An isoleucine on a helix of the target, a squalene/phytoene synthase family protein from Erythrobacteraceae, lay at the centre of a hydrophobic patch bordered by charged residues. A 65-residue minibinder was modelled against this site. Every structure and binding outcome here came from prediction, with nothing measured.

Target sequence: MQSDRLDLLPHEQRLALTYAPREARTYCHTLMQFDARLADIVRTIREPILAQMRLAWWRDRLRDTPENWPVGEPLLAELKSWGKTARKLEAVVDGWELLIGEDQLTADDVTSFATSRGAGWAALAAVIGEDPDAAATAGADWALVDLACNLSSPEEQDTVAQILRERMMRAVALPRSLRSLAVLHTLALRAAHKNRGLLDGPGAMGLAMRVGIFGR

Starting binder: ETVEEIVREIEEIFAKATPEQQRNYKALYNFFLKRMKRFKDGGMSERRFKRFLKHFRDYLRRYFQ

Predicted starting complex, target first:
């Protein structure tokens, strides 16, 4: 039905991934693909209950022992290398479920969604032996700005804008193994300050490259 | 409209289903039961559970008429 489209990543994520060091790159790519798969379920399945059942399938698999995972799903095959940490990605599923349907997003929905996607980055940090707290913070900041850039409803845009103003996002120190997140987070800080998209404007690409190469 | 009222309506729709309809929607009913258990166990807020219930009821109304 749709499994052959899970690899299509947004441009800024593909760029950020090129700066991931070899030892972390596969894990980071798997997280990005998993997140994109959930996003695709929410965007393409028009019937809310069917979308929720598809997300519940992922939740159930993540709660189950990897030995029971079906062999026909490439993302589950990749997630076996995450071991017990893969279950922490259940939070990302819970986050995307909040966006199912035509209901207006509340401030609590927006905050919970950002926190849930940040938990995915925290799980990545944990599986590669890094501090999950810094990754959670940076990931949630990025997720909030990413959401703001992709909303079309003016009312929802205003809700996210208010949350961004109150959040007072700041630079987060991230290790080299999380360089891809450092790139995404720095782009998010810039976009939030300039009220622009993640790669909008000529300075965004230069900033991404400097952070990708130098970490700052 | 309360969570209890919506649940009652959902149960009535399933109760009126023909044996053929019940076989075709077994997975859907099991999913509904799982969500009720998750809510009962404190695994989701009442607001989120009510939102799910409204979506579930709307879906059933379209297919059970």
């Amino acid at each position: 039905m749709q499994s052959d489209r899970l690899d299509l990543l947004p441009h800024e994520q593909r760029l950020a991934l090129t700066y991931a060091p070899r030892e972390a790159r596969t894990y980071c790519h798997t997280l990005m693909q998993f997140d994109a798969r959930l996003a695709d379920i929410v965007r393409t399945i028009r019937e809310p209950i069917l979308a929720q059942m598809r997300l519940a399938w992922w939740r159930d698999r993540l709660r189950d022992t990897p030995e029971n995972w079906p062999v026909g799903e490439p993302l589950l095959a990749e997630l076996k290398s995450w071991g017990k940490t893969a279950r922490k990605l259940e939070a990302v599923v819970d986050g995307w479920e909040l966006l199912i349907g035509e209901d207006q997003l509340t401030a609590d929905d927006v905050t919970s969604f950002a926190t849930s996607r940040g938990a995915g980055w925290a799980a990545l940090a944990a599986v590669i032996g890094e501090d999950p707290d810094a990754a959670a913070t940076a990931g949630a900041d990025w997720a909030l700005v990413d959401l703001a850039c992709n909303l079309s409803s003016p009312e929802e845009q205003d809700t996210v804008a208010q949350i961004l103003r109150e959040r007072m996002m700041r630079a987060v120190a991230l290790p080299r193994s999380l360089r891809s997140l450092a790139v995404l987070h720095t782009l998010a800080l810039r976009a939030a300050h300039k009220n622009r998209g993640l790669l909008d404007g000529p300075g965004a690409m230069g900033l991404a490259m400097r952070v990708g190469i130098f970490g700052r | 409209e309360t969570v209890e009222e919506i649940v009652r309506e959902i149960e009535e729709i399933f109760a009126k289903a023909t044996p053929e309809q019940q076989r075709n929607y077994k997975a859907l009913y099991n999913f509904f039961l799982k969500r009720m258990k998750r809510f009962k166990d404190g695994g989701m807020s009442e607001r989120r559970f009510k939102r799910f219930l409204k979506h579930f009821r709307d879906y059933l109304r379209r297919y059970f008429q």

At the start, binder Phe52, His55, Phe56 and Tyr59, all on helix 3, gathered around that isoleucine, Ile49. On binder helix 2, Leu28 and Phe31 covered target Met53. Each round mutated the working design, meaning the best binder so far, and was judged against it.

## Round 1: F31H and R51A

Together, F31H and R51A were predicted to destabilize the complex, so the starting design stayed. Binder Phe31 had rested against target Gln52, Met53 and Ala56, while binder Arg51 formed salt bridges with target Asp103 and Asp109. The variant could not be placed reliably. Losing either hydrophobic cover or charge pairing might have been responsible.

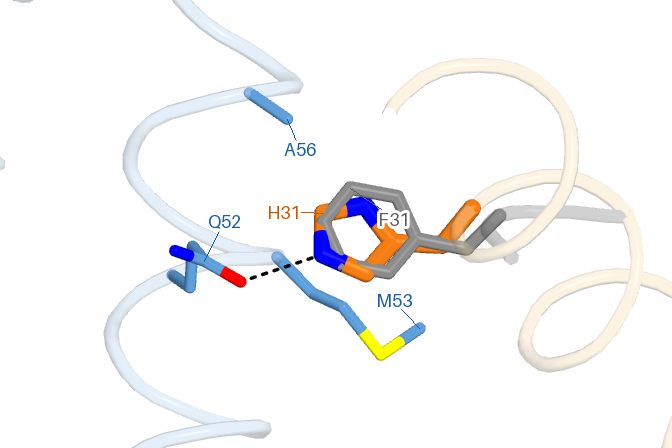
F31H beside target Gln52, Met53 and Ala56, with the old side chain gray, the new one orange and target residues blue. In every panel, a dashed line is a polar contact in that particular model; the text counts only contacts that most of the models share.

## Round 2: M36K and R62K

M36K and R62K were predicted to stabilize the complex, and both entered the working design. Position 36 on helix 2 made no lasting target contact before or after. On helix 3, Lys62 preserved arginine's salt bridge to target Glu47, and neighbouring binder Tyr63 gained packing and a hydrogen bond with that glutamate. This may have helped, though neither mutation could be credited alone.

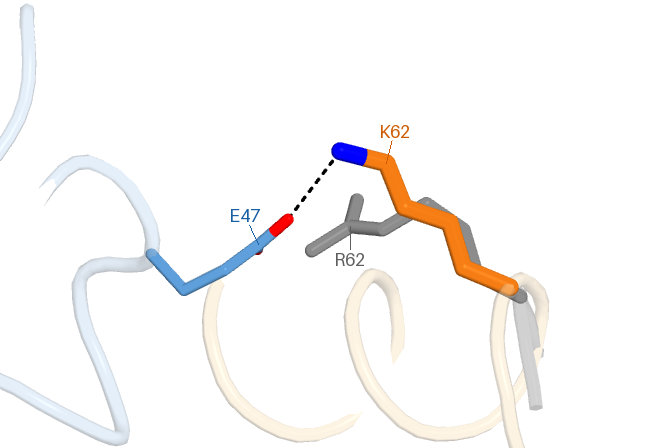
R62K beside target Glu47.

## Round 3: R48S and Y63N

The helix 3 mutations R48S and Y63N were predicted to destabilize the complex and were dropped. Binder Arg48 had lain against target Leu98, paired with Asp108 and hydrogen-bonded to Ser112, whereas serine only grazed Leu98. Binder Asn63 lost tyrosine's hold on target Glu47. Shorter reach was a plausible cost, despite new packing between binder Arg38 and target Arg59.

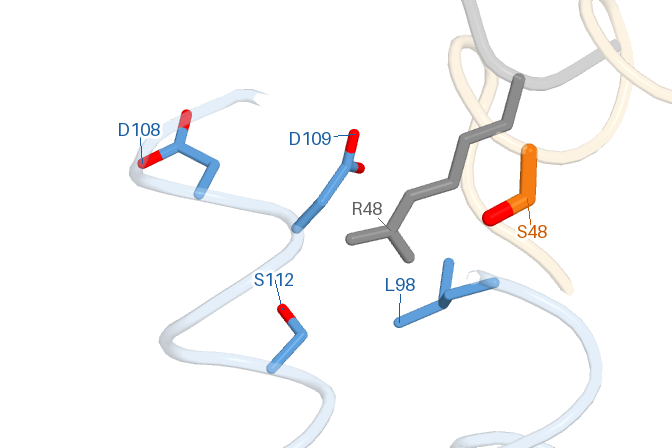
R48S with target Leu98, Asp108, Asp109 and Ser112.

## Round 4: A27F and F52Y

Destabilization was predicted for A27F with F52Y, and neither was kept. On helix 2, Phe27 settled against target Met53, which alanine had scarcely reached. Binder Tyr52 retained target Ile49 and added Gln52. The added packing did not explain the result. Burying a hydroxyl might have carried a penalty, as might binder Arg48 approaching the like-charged target Arg59, although it also gained a salt bridge to Glu97.

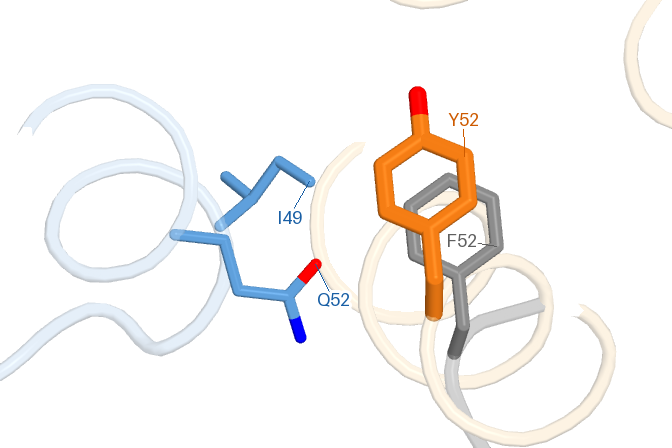
F52Y beside target Ile49 and Gln52.

## Round 5: F56T and Y59F

F56T and Y59F, both on helix 3, were predicted to stabilize the complex and were carried forward. Phe59 lay against target Glu47, Ile49 and Leu50 as tyrosine had, while Thr56 gave up most of its predecessor's contact with Ile49. Binder Leu28 gained packing against target Met53, and binder His55 lost a hydrogen bond to target Asp103. A ring without a hydroxyl may have better suited the largely nonpolar surroundings of position 59, but its effect was not isolated.

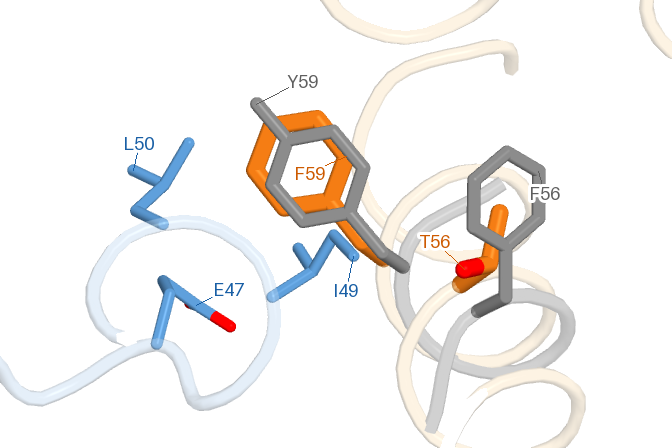
Y59F and F56T with target Glu47, Ile49 and Leu50.

## Round 6: R51K and F52W

Combining R51K with F52W was predicted to destabilize the complex greatly, and the working design stood. Binder Arg51 had hydrogen-bonded to the backbone of target Leu98 and Ile100 and paired with Asp103 and Asp109. Lysine kept the Ile100 bond and touched Asp103, but formed no salt bridge, perhaps for want of arginine's broad guanidinium group. Binder Trp52 stayed on target Ile49 and hydrogen-bonded to Gln52, while binder His55 lost its own bond to that glutamine.

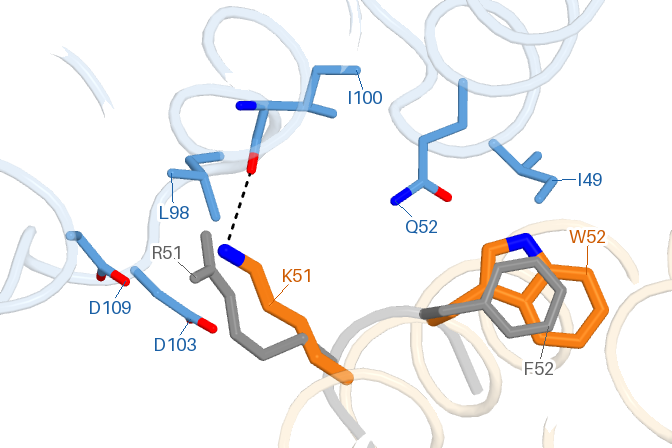
R51K and F52W among target Ile49, Gln52, Leu98, Ile100, Asp103 and Asp109.

## Round 7: F52W and F59L

Paired with F59L, F52W was again predicted to destabilize the complex severely, and the pair was discarded. Both original phenylalanines had pressed against target Ile49, and the variant had no dependable binding geometry. The repeated result suggested that tryptophan was too bulky at binder position 52, although it was never tried alone.

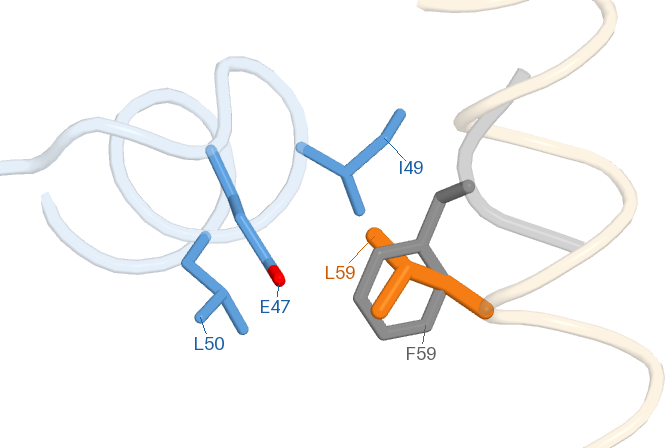
F59L with target Glu47, Ile49 and Leu50.

## Round 8: F52P and F59S

A large destabilization was predicted for F52P with F59S, so neither was adopted. These mutations removed the rings that had covered target Ile49 and, from position 59, Glu47 and Leu50. No trustworthy arrangement emerged. Proline could have distorted helix 3, and serine offered little nonpolar surface.

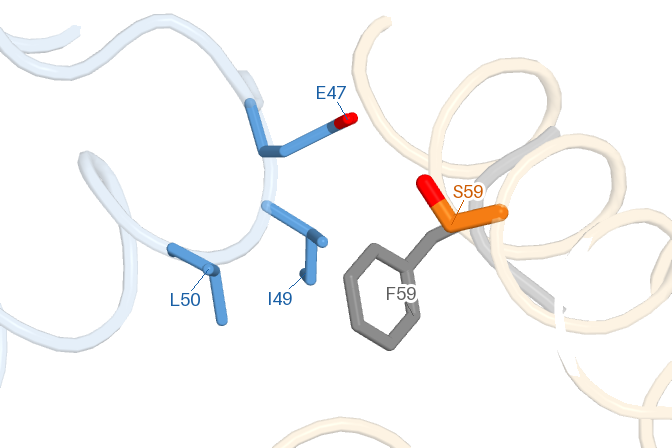
F59S, laid onto the earlier design's pose, near target Glu47, Ile49 and Leu50.

## Round 9: K16N and F52V

K16N and F52V were predicted to destabilize the complex and were set aside. Position 16 on helix 1 had no persistent target contact in either form. Binder Val52 only brushed target Ile49 and Gln52, suggesting that it was too short to replace the ring. Elsewhere, binder Arg35 and Arg51 lost salt bridges to target Glu97 and Asp103, respectively, and binder Arg48 lost its packing against target Leu98.

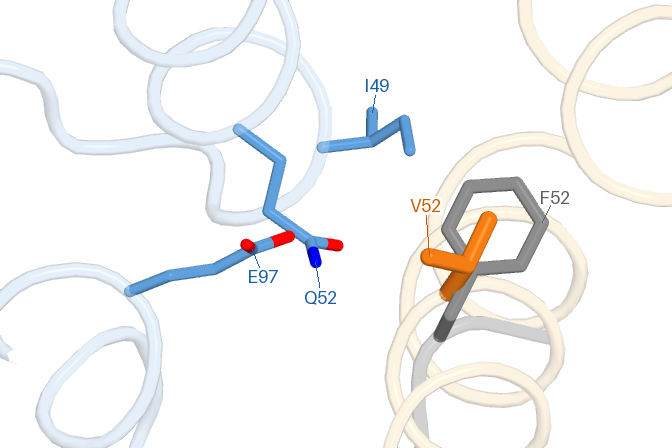
F52V with target Ile49, Gln52 and Glu97.

## Round 10: R48V and T56E

R48V with T56E was predicted to destabilize the complex strongly, leaving the working design unchanged. On helix 3, Arg48 had leaned on target Leu98, and Thr56 had lightly touched target Ile49. The variant's placement was uncertain. A carboxylate beside the hydrophobic patch could have been costly, as could valine's short reach and modest helix propensity.

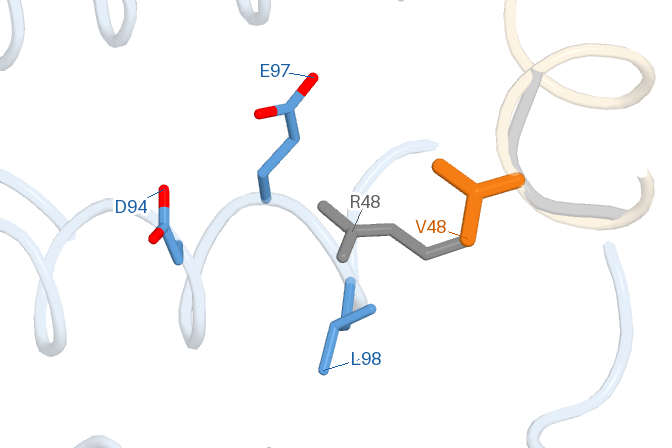
R48V, superimposed on the earlier design's pose, near target Asp94, Glu97 and Leu98.

## Round 11: R47M and R48K

The adjacent helix 3 mutations R47M and R48K were predicted to stabilize the complex and joined the working design. Met47 traded a salt bridge with target Asp109 for a glancing contact, and Lys48 only skimmed target Leu98. Binder Arg51 also lost its hydrogen bond to that leucine's backbone. These losses did not account for the improvement.

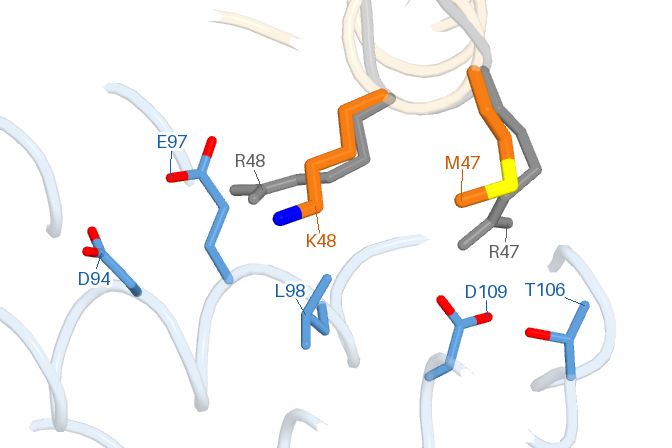
R48K and R47M with target Asp94, Glu97, Leu98, Thr106 and Asp109.

## Round 12: F31W and F52V

F31W and F52V were predicted to destabilize the complex by a wide margin and were rejected. Binder Phe31 had spanned target Ile49, Gln52, Met53 and Ala56, with binder Phe52 also meeting Ile49. The variant found no convincing position. Valine may again have left the isoleucine poorly covered, and the larger ring on helix 2 may have added crowding.

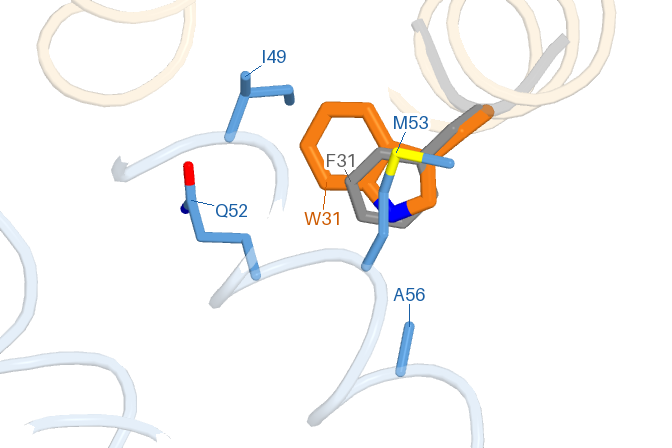
F31W, laid onto the earlier design's pose, beside target Ile49, Gln52, Met53 and Ala56.

## Round 13: K34R and F59Y

For K34R with F59Y, the prediction was a sharply destabilized complex, and neither was retained. Lys34 on helix 2 had paired with target Asp60, while binder Phe59 covered target Glu47, Ile49 and Leu50. The new contacts could not be assigned with confidence. The result agreed with round 5 in disfavoring a hydroxyl at position 59, though Arg34 might have shared the cost.

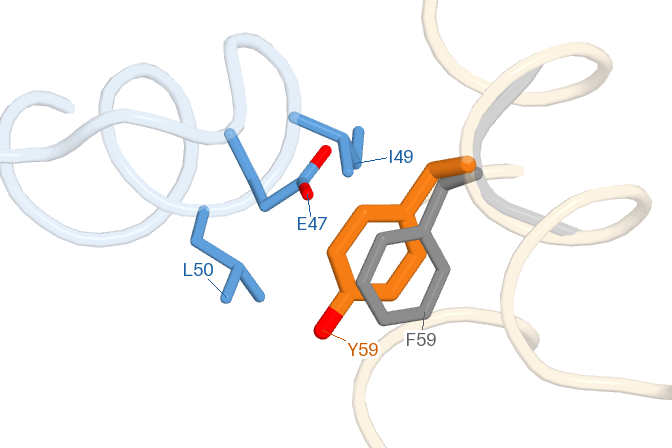
F59Y, overlaid on the earlier design's pose, with target Glu47, Ile49 and Leu50.

## Round 14: L28P and F31E

On helix 2, L28P and F31E were predicted to destabilize the complex, and the pair was dropped. Both new residues still met target Met53, but both lost Ile49, and glutamate also gave up phenylalanine's packing against Gln52 and Ala56. Reduced hydrophobic cover or a helix strained by proline could have explained the decline.

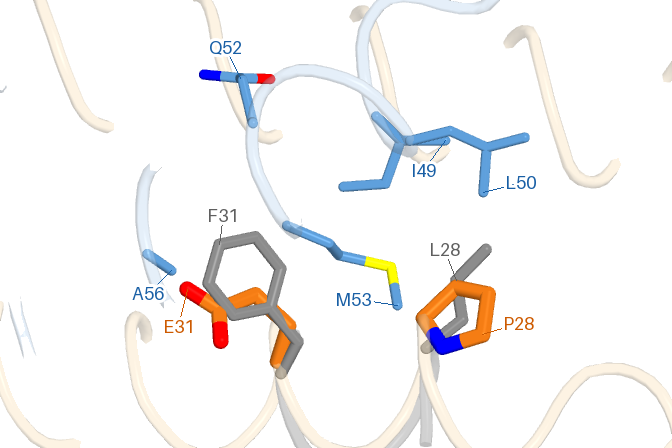
F31E and L28P with target Ile49, Leu50, Gln52, Met53 and Ala56.

## Round 15: A27Y and R51F

A27Y and R51F were predicted to destabilize the complex greatly and were not kept. Binder Ala27 had only just reached target Met53, and binder Arg51 had formed a salt bridge with target Asp109. No reliable model of the contacts resulted, but phenylalanine could not supply that charge, and tyrosine may have crowded helix 2 against the target.

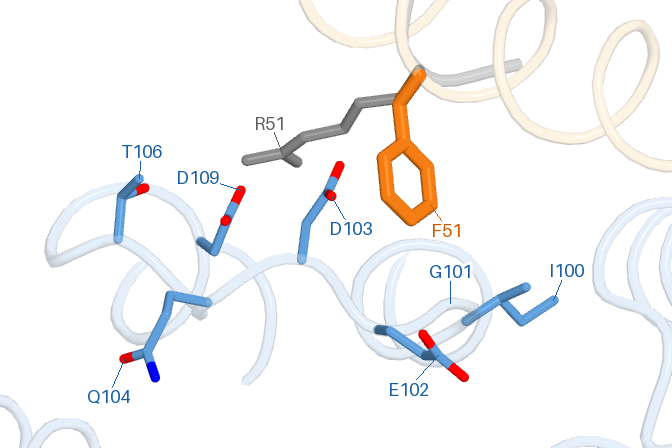
R51F, laid onto the earlier design's pose, near target Ile100, Asp103, Thr106 and Asp109.

## Round 16: F31E and Y63K

F31E with Y63K was predicted to stabilize the complex, and both were adopted. Binder Glu31 kept only target Met53 of phenylalanine's packing partners and sat near the like-charged Asp60. Binder Lys63 lost tyrosine's contacts with target Glu47, while binder His55 gained packing against target Ile49. These contacts explained the gain poorly. In hindsight, the result cast suspicion on L28P in round 14 and R48S in round 3, without isolating either.

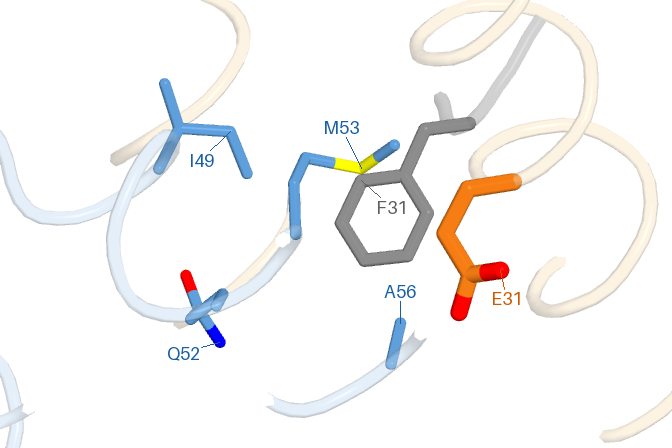
F31E beside target Ile49, Gln52, Met53 and Ala56.

## The final design

The round 16 design was the best overall, with a complex predicted to be far more stable than the starting one. It carried F31E, M36K, R47M, R48K, F56T, Y59F, R62K and Y63K.

Final binder: ETVEEIVREIEEIFAKATPEQQRNYKALYNEFLKRKKRFKDGGMSEMKFKRFLKHTRDFLRKKFQ

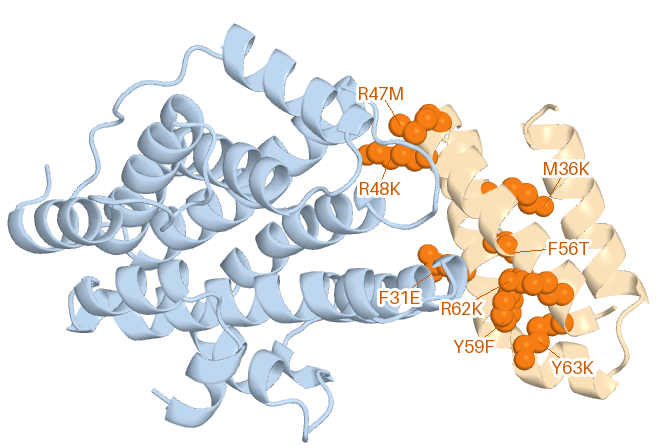
The whole final complex, with the target pale blue, the binder pale orange and side chains that differ from the start as orange spheres.

## What the target wanted

The predictions favored a snug, mostly nonpolar cover for target Ile49, supplied by binder Leu28, Phe52, His55 and Phe59. Leu28 also reached target Met53, and His55 hydrogen-bonded to target Gln52. Phenylalanine was the preferred side chain at binder positions 52 and 59, whereas rings at 31, 56 and 63 proved dispensable.

Around this core, the favored design set positive side chains against acidic ones: binder Lys34, Arg35, Arg51 and Lys62 paired with target Asp60, Glu97, Asp109 and Glu47, respectively. Arginine fared best at position 51, and a long basic side chain at 48 suited target Leu98, probably through its aliphatic stem.

The predictions argued against replacing binder Arg51, Phe52 or Phe59, and against proline in the contacting helices, large rings at 27, short side chains at 48 and glutamate at 56. Because mutations always came in pairs, each preference remained an inference, with phenylalanine at 52 the best supported.